Scientist: The target is a TfoX N-terminal domain-containing protein from Actinomycetes: MRRVSTSRSTVDHLLEQLEPLPVRVRAMFGEYGLYCDERFVGVVCDDVLHLKPTAATEGLAEGSPYPGAKPHRIVGADAVEDPALLQRLVAGTAEALPARRR

The starting nanobody, numbered sequentially along its chain, is: QVQLVESGGGPVEAGGSLRLSCAASGRTFDIYAMAWFRQAPGKEREFLSVLDYDRDATSIADSVKGRFTMSRDPAKITVYLQMNGLKPEDTAVYYCAAQSSFRSSSGYGVEDYDDWGQGTQVTVSS

Structure prediction before any mutation:
């Protein structure tokens, strides 16, 4: 059985919309993790960006990106196509998360 | 650098169980994922399971699904492989691997891992 996954073109489009933010992606089980300023800000699952719940993502609809996941904030197509809004959501999420430290 | 030490291997009768452990030390702050692989004589290393720390989730190879379960210590960078219903064909050296640098790859291939343990032998007798 073939699972639905995120296409590379979806990821490439997100990265383009997010320039010049310091973002990177990492492949995870056929989906992608999104990082901004070295913080794990969310996942792209089934071609939809899900950001961690922070003050920066209040107002977005909540959903689980995959079975068993904690709630995330769903980034709709209207936000993806608005680079200024998308960048505020992603950068704001990164700033609200702790630095990658132990 | 990250150092990985596997333990828990040894001889076991068919149908038996073993629990492998892998403790990571060193620069563990940078670990993104930990994985189990195995290598039977004359074969290439085979992916078994991976735990991704950012997702806090695992993926397991179809060939061992239902028999092997991967888990982690909640307090330290240590992972486990619970192996039940062992068969002679599970005889192999079992390796722990760590993805200790940022990579854009899937995590299912040996090339996706930066640090490896020395391996622990599992021998399943009939």
């Amino acid at each position: 059985m073939r699972r639905v996954s995120t296409s590379r073109s979806t990821v490439d489009h997100l990265l383009e919309q997010l320039e010049p933010l310091p973002v990177r992606v990492r492949a995870m089980f056929g989906e992608y993790g999104l990082y901004c300023d070295e913080r794990f800000v969310g996942v792209v699952c089934d071609d939809v960006l899900h950001l961690k719940p922070t003050a920066a993502t209040e107002g977005l609809a909540e959903g689980s990106p995959y079975p068993g996941a904690k709630p995330h904030r769903i980034v709709g197509a209207d936000a993806v196509e608005d680079p200024a809004l998308l960048q505020r959501l992603v950068a704001g999420t990164a700033e609200a998360l702790p630095a990658r430290r132990r | 650098q990250v150092q990985l030490v596997e333990s828990g291997g040894g001889p076991v009768e068919a149908g038996g169980s073993l629990r492998l452990s892998c403790a990571a030390s060193g620069r563990t702050f940078d670990i993104y994922a930990m994985a189990w692989f195995r290598q039977a004589p004359g074969k290439e290393r085979e992916f078994l399971s991976v735990l991704d720390y950012d997702r806090d989730a695992t993926s397991i190879a179809d060939s061992v699904k239902g028999r092997f379960t991967m888990s982690r210590d909640p307090a330290k960078i240590t992972v486990y492989l619970q192996m039940n219903g062992l068969k002679p064909e599970d005889t192999a050296v079992y390796y722990c691997a760590a993805q200790s640098s940022f990579r854009s790859s899937s995590g299912y291939g040996v090339e996706d891992y930066d640090d490896w343990g020395q391996g622990t032998q599992v021998t399943v007798s009939s």

Colleague: All structures and binding outcomes here come from computed models of the complex, not from measurements.

Scientist: What does R55P do? In CDR2, R55 lies against target M28, F29 and Y66, hydrogen-bonding to the M28 backbone and, through its own backbone, to Y66.

Colleague: Predicted binding is much weaker, and no reliable pose emerges. Proline lacks a backbone NH and restricts the loop, which may disrupt those contacts. We keep the starting design.

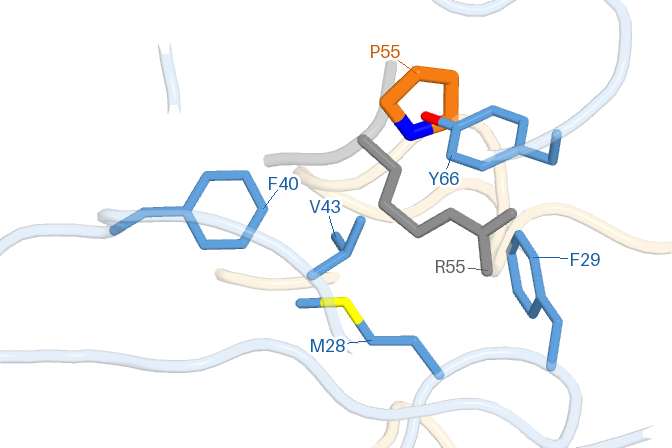
R55P overlaid on the earlier pose near target M28, F29 and Y66, with the old side chain gray, the new one orange and target residues blue. Here and below, any dashes link polar atoms that lie close in one sampled model; the text follows the consensus of the predictions, so the two can differ.

Scientist: And F29M in CDR1, where the phenylalanine rests on R101 and R102 of the target's tail?

Colleague: The modelled interface improves, so this becomes the working design. M29 makes a backbone hydrogen bond to target R100, although binder R55 loses its bond to M28. A flexible side chain may let CDR1 settle better against the tail.

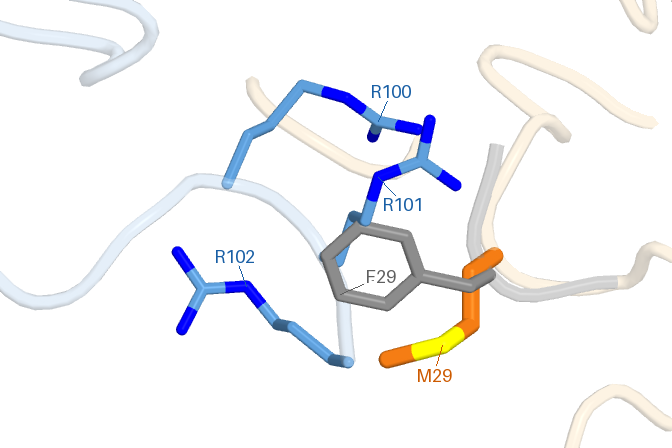
F29M beside target R100, R101 and R102.

Scientist: Binder Y32, also in CDR1, contacts target R26, Y35 and R100, and hydrogen-bonds to R100. What about Y32V?

Colleague: It is predicted to impair binding and is dropped. Valine reaches only R26, and neighbouring binder I31 loses its backbone bond to R100. A short side chain probably cannot span both the target's strands and its tail.

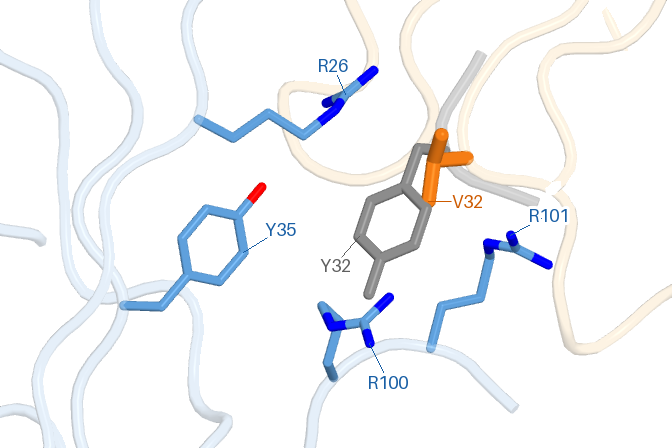
Y32V with target R26, Y35 and R100.

Scientist: What of R55F+S106F? R55 now hydrogen-bonds to the backbones of target R26 and E31, close to R26's positive charge. S106 in CDR3 shares a backbone hydrogen bond with target F29.

Colleague: Predicted binding is about the same, so neither is kept. F55 spreads over target M28, F29, E31, Y32, G33, V43 and Y66, while F106 touches M28 and F29. Lost hydrogen bonds may offset the added packing, but the two effects cannot be separated.

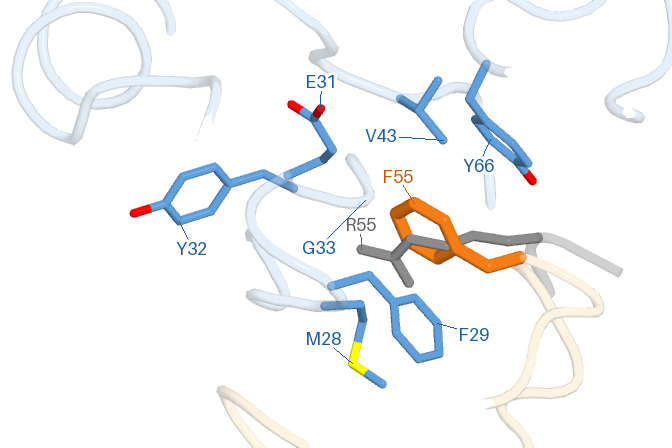
R55F among target M28, F29, Y32, V43 and Y66.

Scientist: Then R55N, shortening the arginine that lies on target M28 and F29?

Colleague: The modelled interface deteriorates, and the working design stays. N55 keeps the backbone bond to Y66 but packs only against target F40. Removing the positive charge is evidently not enough; this largely nonpolar patch seems to need bulk.

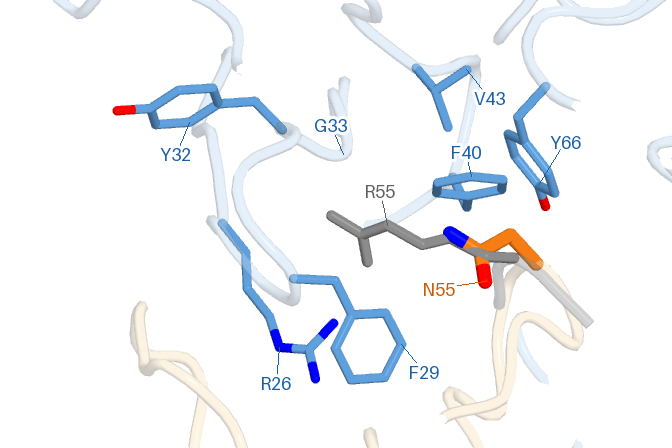
R55N near target F29, F40, V43 and Y66.

Scientist: How does M29Q fare, given M29's backbone bond to target R100?

Colleague: Predicted binding hardly changes, and methionine stays. Glutamine makes the same bond, suggesting that either flexible side chain allows this backbone contact.

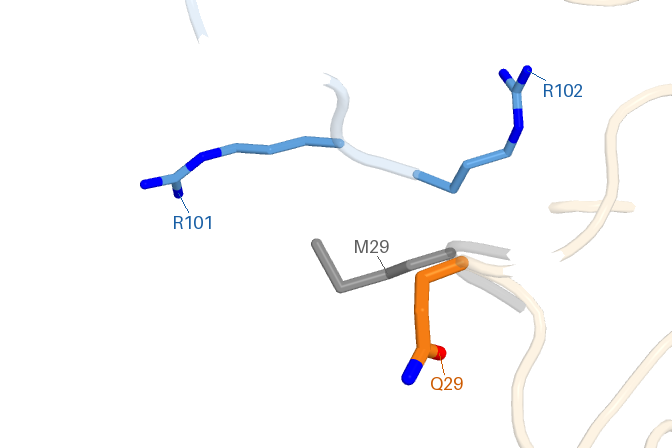
M29Q beside target R101 and R102.

Scientist: What about D52R+S106L? D52 in CDR2 forms a salt bridge with target R26 and touches target F29, to which S106 is backbone-bonded.

Colleague: Together they are predicted to impair binding severely, with no dependable pose, and both are dropped. An arginine facing R26 would replace attraction with repulsion, a plausible cause, though the leucine may contribute.

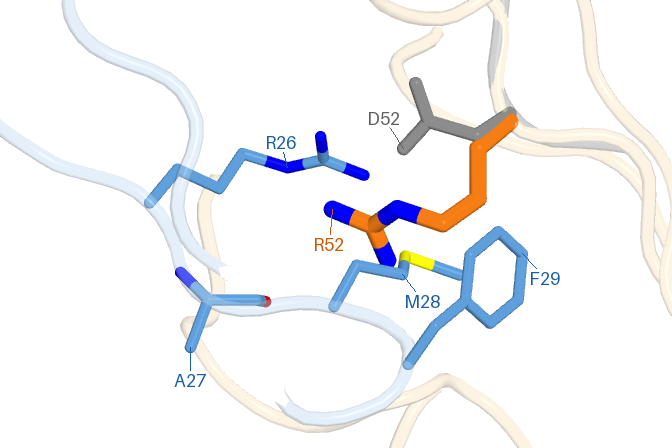
D52R overlaid on the earlier pose near target R26, A27, M28 and F29.

Scientist: And R55F+F102S? R55 still sits near target R26, and F102 in CDR3 covers target R24, V25, R26 and Y35.

Colleague: Predicted binding is stronger, and both edits enter the working design. F55 again covers the patch from M28 to Y66, while S102 and binder Y32 each hydrogen-bond to target R24. The ring probably suits that nonpolar surface, and serine may open access to R24, but neither edit is tested alone.

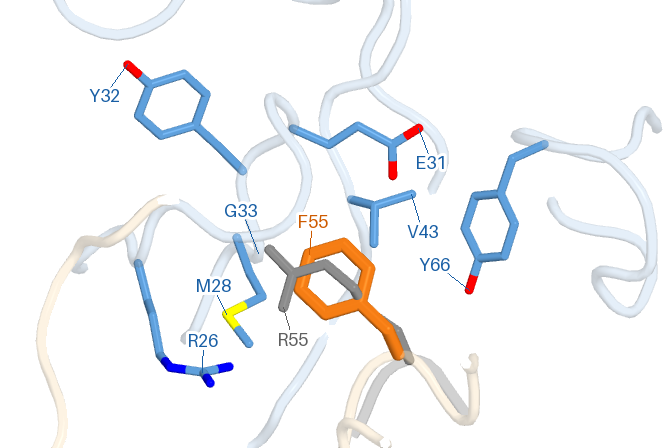
R55F with target R26, M28, Y32, V43 and Y66.

Scientist: What happens with Y32F+D52G? Binder Y32 hydrogen-bonds to target R24 and R100, and D52 pairs with R26.

Colleague: The modelled interface deteriorates sharply, so we keep neither. F32 rests on target R26 and M28 without those hydrogen bonds, G52 only grazes M28 and F29, and binder S102 loses its bond to R24. Removing both a hydroxyl and a carboxylate probably leaves the arginines short of partners.

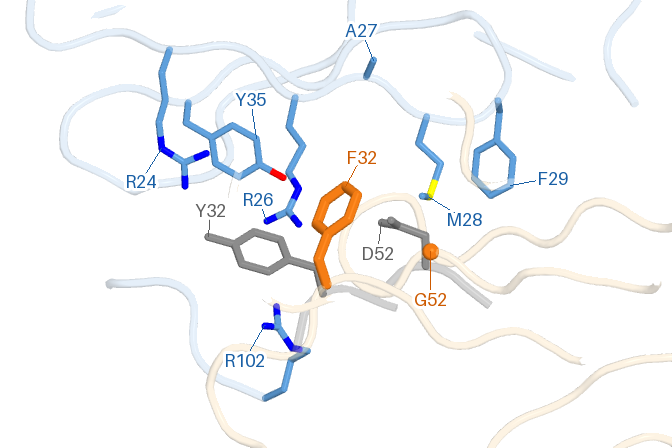
Y32F+D52G near target R24, R26, M28 and F29.

Scientist: F55 touches target M28, F29, E31, Y32, G33, V43 and Y66. What does F55A do?

Colleague: Predicted binding is far weaker, and phenylalanine stays. Alanine retains the backbone bond to Y66 but packs only on M28. This single edit supports the idea that the backbone bond is insufficient and the patch needs filling.

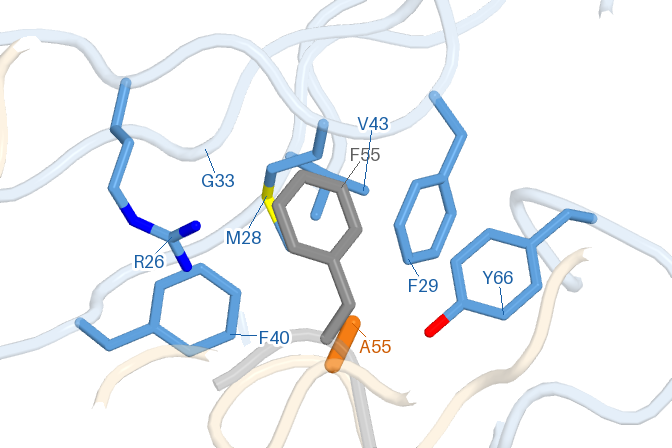
F55A among target M28, F29, V43 and Y66.

Scientist: And Y108P in CDR3, where the tyrosine leans on target R2 and F29?

Colleague: That is predicted to impair binding greatly and is discarded. Proline makes no consistent target contact, and binder S104 and S105 lose their hydrogen bonds to target A27. Beyond removing the aromatic ring, it may reshape the loop.

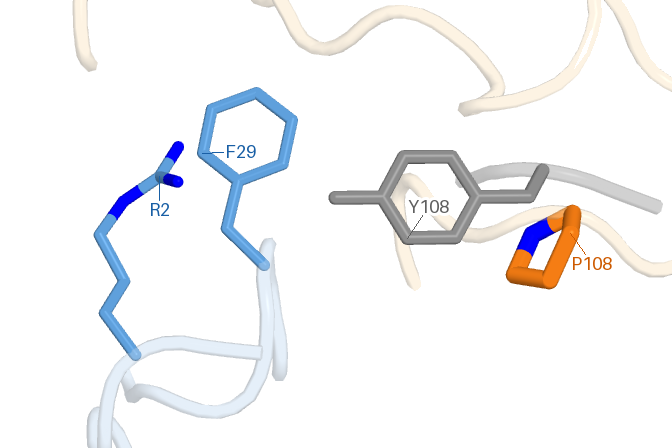
Y108P with target R2 and F29.

Scientist: How about S104D+S106F, both in CDR3? S104 touches target A27 and hydrogen-bonds to its backbone; S106 has its backbone bond to target F29.

Colleague: The modelled interface improves, and the pair joins the working design. D104 forms a salt bridge with R8 on a target helix. F106 keeps the backbone bond and packs against target V4, A27, M28, F29, G30 and Y32. Charge pairing and nonpolar burial could both help. S106F was part of a neutral pair earlier, so its value may depend on its neighbours.

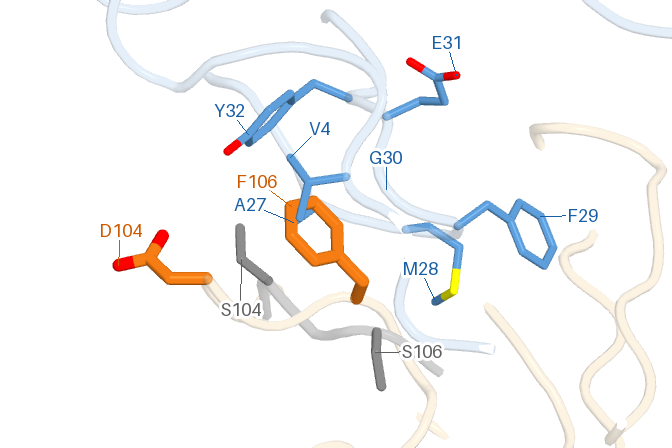
S104D+S106F with target V4, A27, M28, F29 and Y32 nearby.

Scientist: Y108 still contacts target R2 and F29. What about Y108Q?

Colleague: Predicted binding is much weaker, so tyrosine remains. Glutamine holds no lasting contact, and binder F106 loses touch with target V4. Since glutamine should not constrain the backbone as proline does, the missing ring is the likelier explanation for both results.

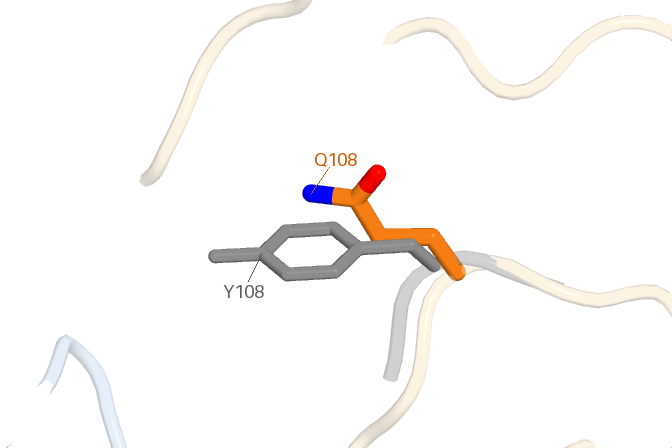
Y108Q, with the old binder overlaid on the new pose and no target residue close enough to draw.

Scientist: What does Y53D+S105V do? Y53 in CDR2 lies against target R102, while S105 in CDR3 just brushes A27.

Colleague: The modelled interface deteriorates badly, and both are set aside. D53 scarcely reaches target R100, and V105 only skims A27 and M28. Target R102 also loses its salt bridge with binder D54 and its contact with framework I77. Tyrosine may hold that arginine in place, though valine's share is unknown.

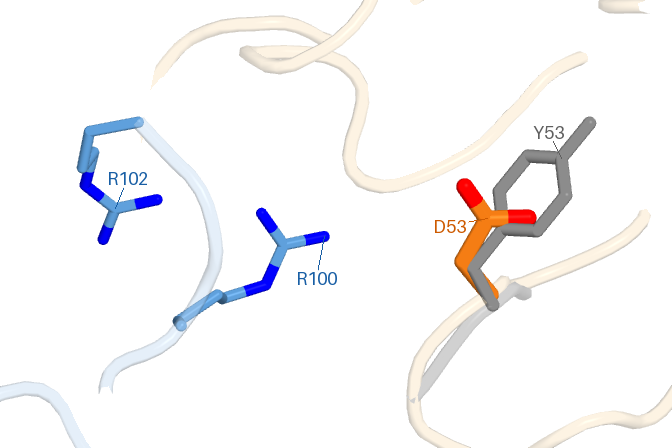
Y53D near target R100 and R102.

Scientist: And D54Y+S105W? D54 in CDR2 forms salt bridges with target R26, R100 and R102, hydrogen-bonds to Y35 and touches F40. S105 has only its slight contact with A27.

Colleague: This variant is predicted to impair binding heavily and yields no trustworthy pose, so the working design stands. Tyrosine cannot replace a charge shared by three arginines, and either large ring might crowd the interface.

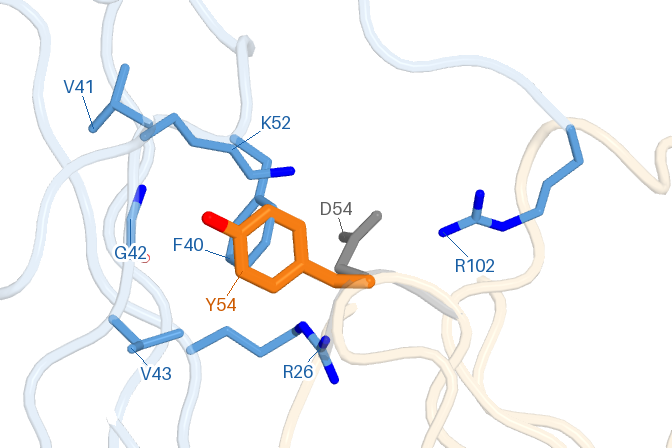
D54Y overlaid on the earlier pose near target R26, F40, V43 and R102.

Scientist: What about D30T in CDR1, where the aspartate makes only glancing contact with target R100?

Colleague: Predicted binding is far weaker, and the edit is dropped. Threonine's contact is equally slight, so direct contacts do not explain it. However, binder I31, Y53 and D54 all lose interactions with target R102. The aspartate may attract the basic tail from a distance or support CDR1's shape.

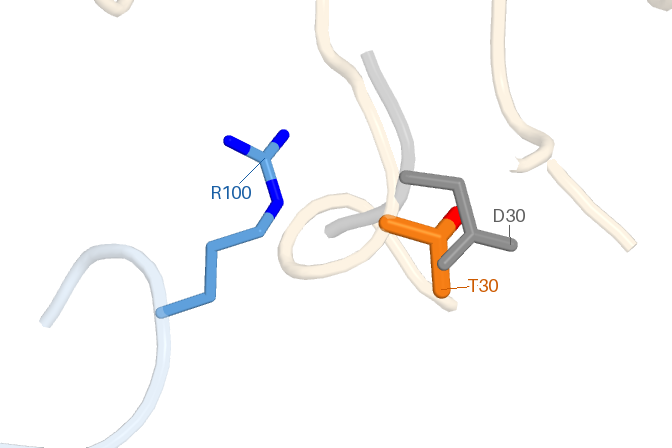
D30T beside target R100.

Scientist: Which design comes out best overall?

Colleague: The one carrying F29M+R55F+F102S+S104D+S106F. Its predicted binding is much stronger than the starting design's, and its interface is modelled with confidence: QVQLVESGGGPVEAGGSLRLSCAASGRTMDIYAMAWFRQAPGKEREFLSVLDYDFDATSIADSVKGRFTMSRDPAKITVYLQMNGLKPEDTAVYYCAAQSSSRDSFGYGVEDYDDWGQGTQVTVSS

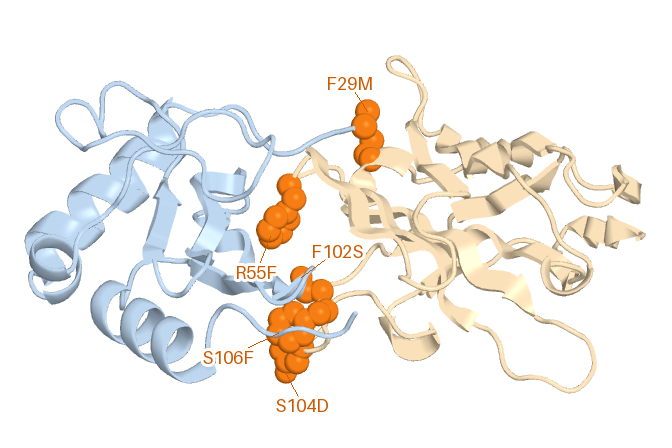
The whole final complex, with the target pale blue, the binder pale orange and side chains that differ from the start as orange spheres.

Scientist: So what does this target want from a binder?

Colleague: The predictions favor acidic and hydrogen-bonding partners for its arginines. Binder D52 and D54 meet target R26, D54 also holds R100 and R102, and D104 reaches R8. Binder Y32 and S102 hydrogen-bond to target R24. Near the tail, the models favor keeping binder D30 and Y53, with flexible methionine or glutamine at 29.

They also favor aromatic rings around target M28 and F29: binder F55 fills the patch toward V43 and Y66, F106 extends toward V4, and Y108 lies between R2 and F29. Support is most direct for binder Y32, F55, Y108 and D30, each of which is replaced on its own.

The predictions argue against small side chains at binder 32 or 55, proline at 55 or 108, and losing the ring at 108. From paired edits, and so less certainly, they also discourage removing or reversing the negative charges at 52 and 54.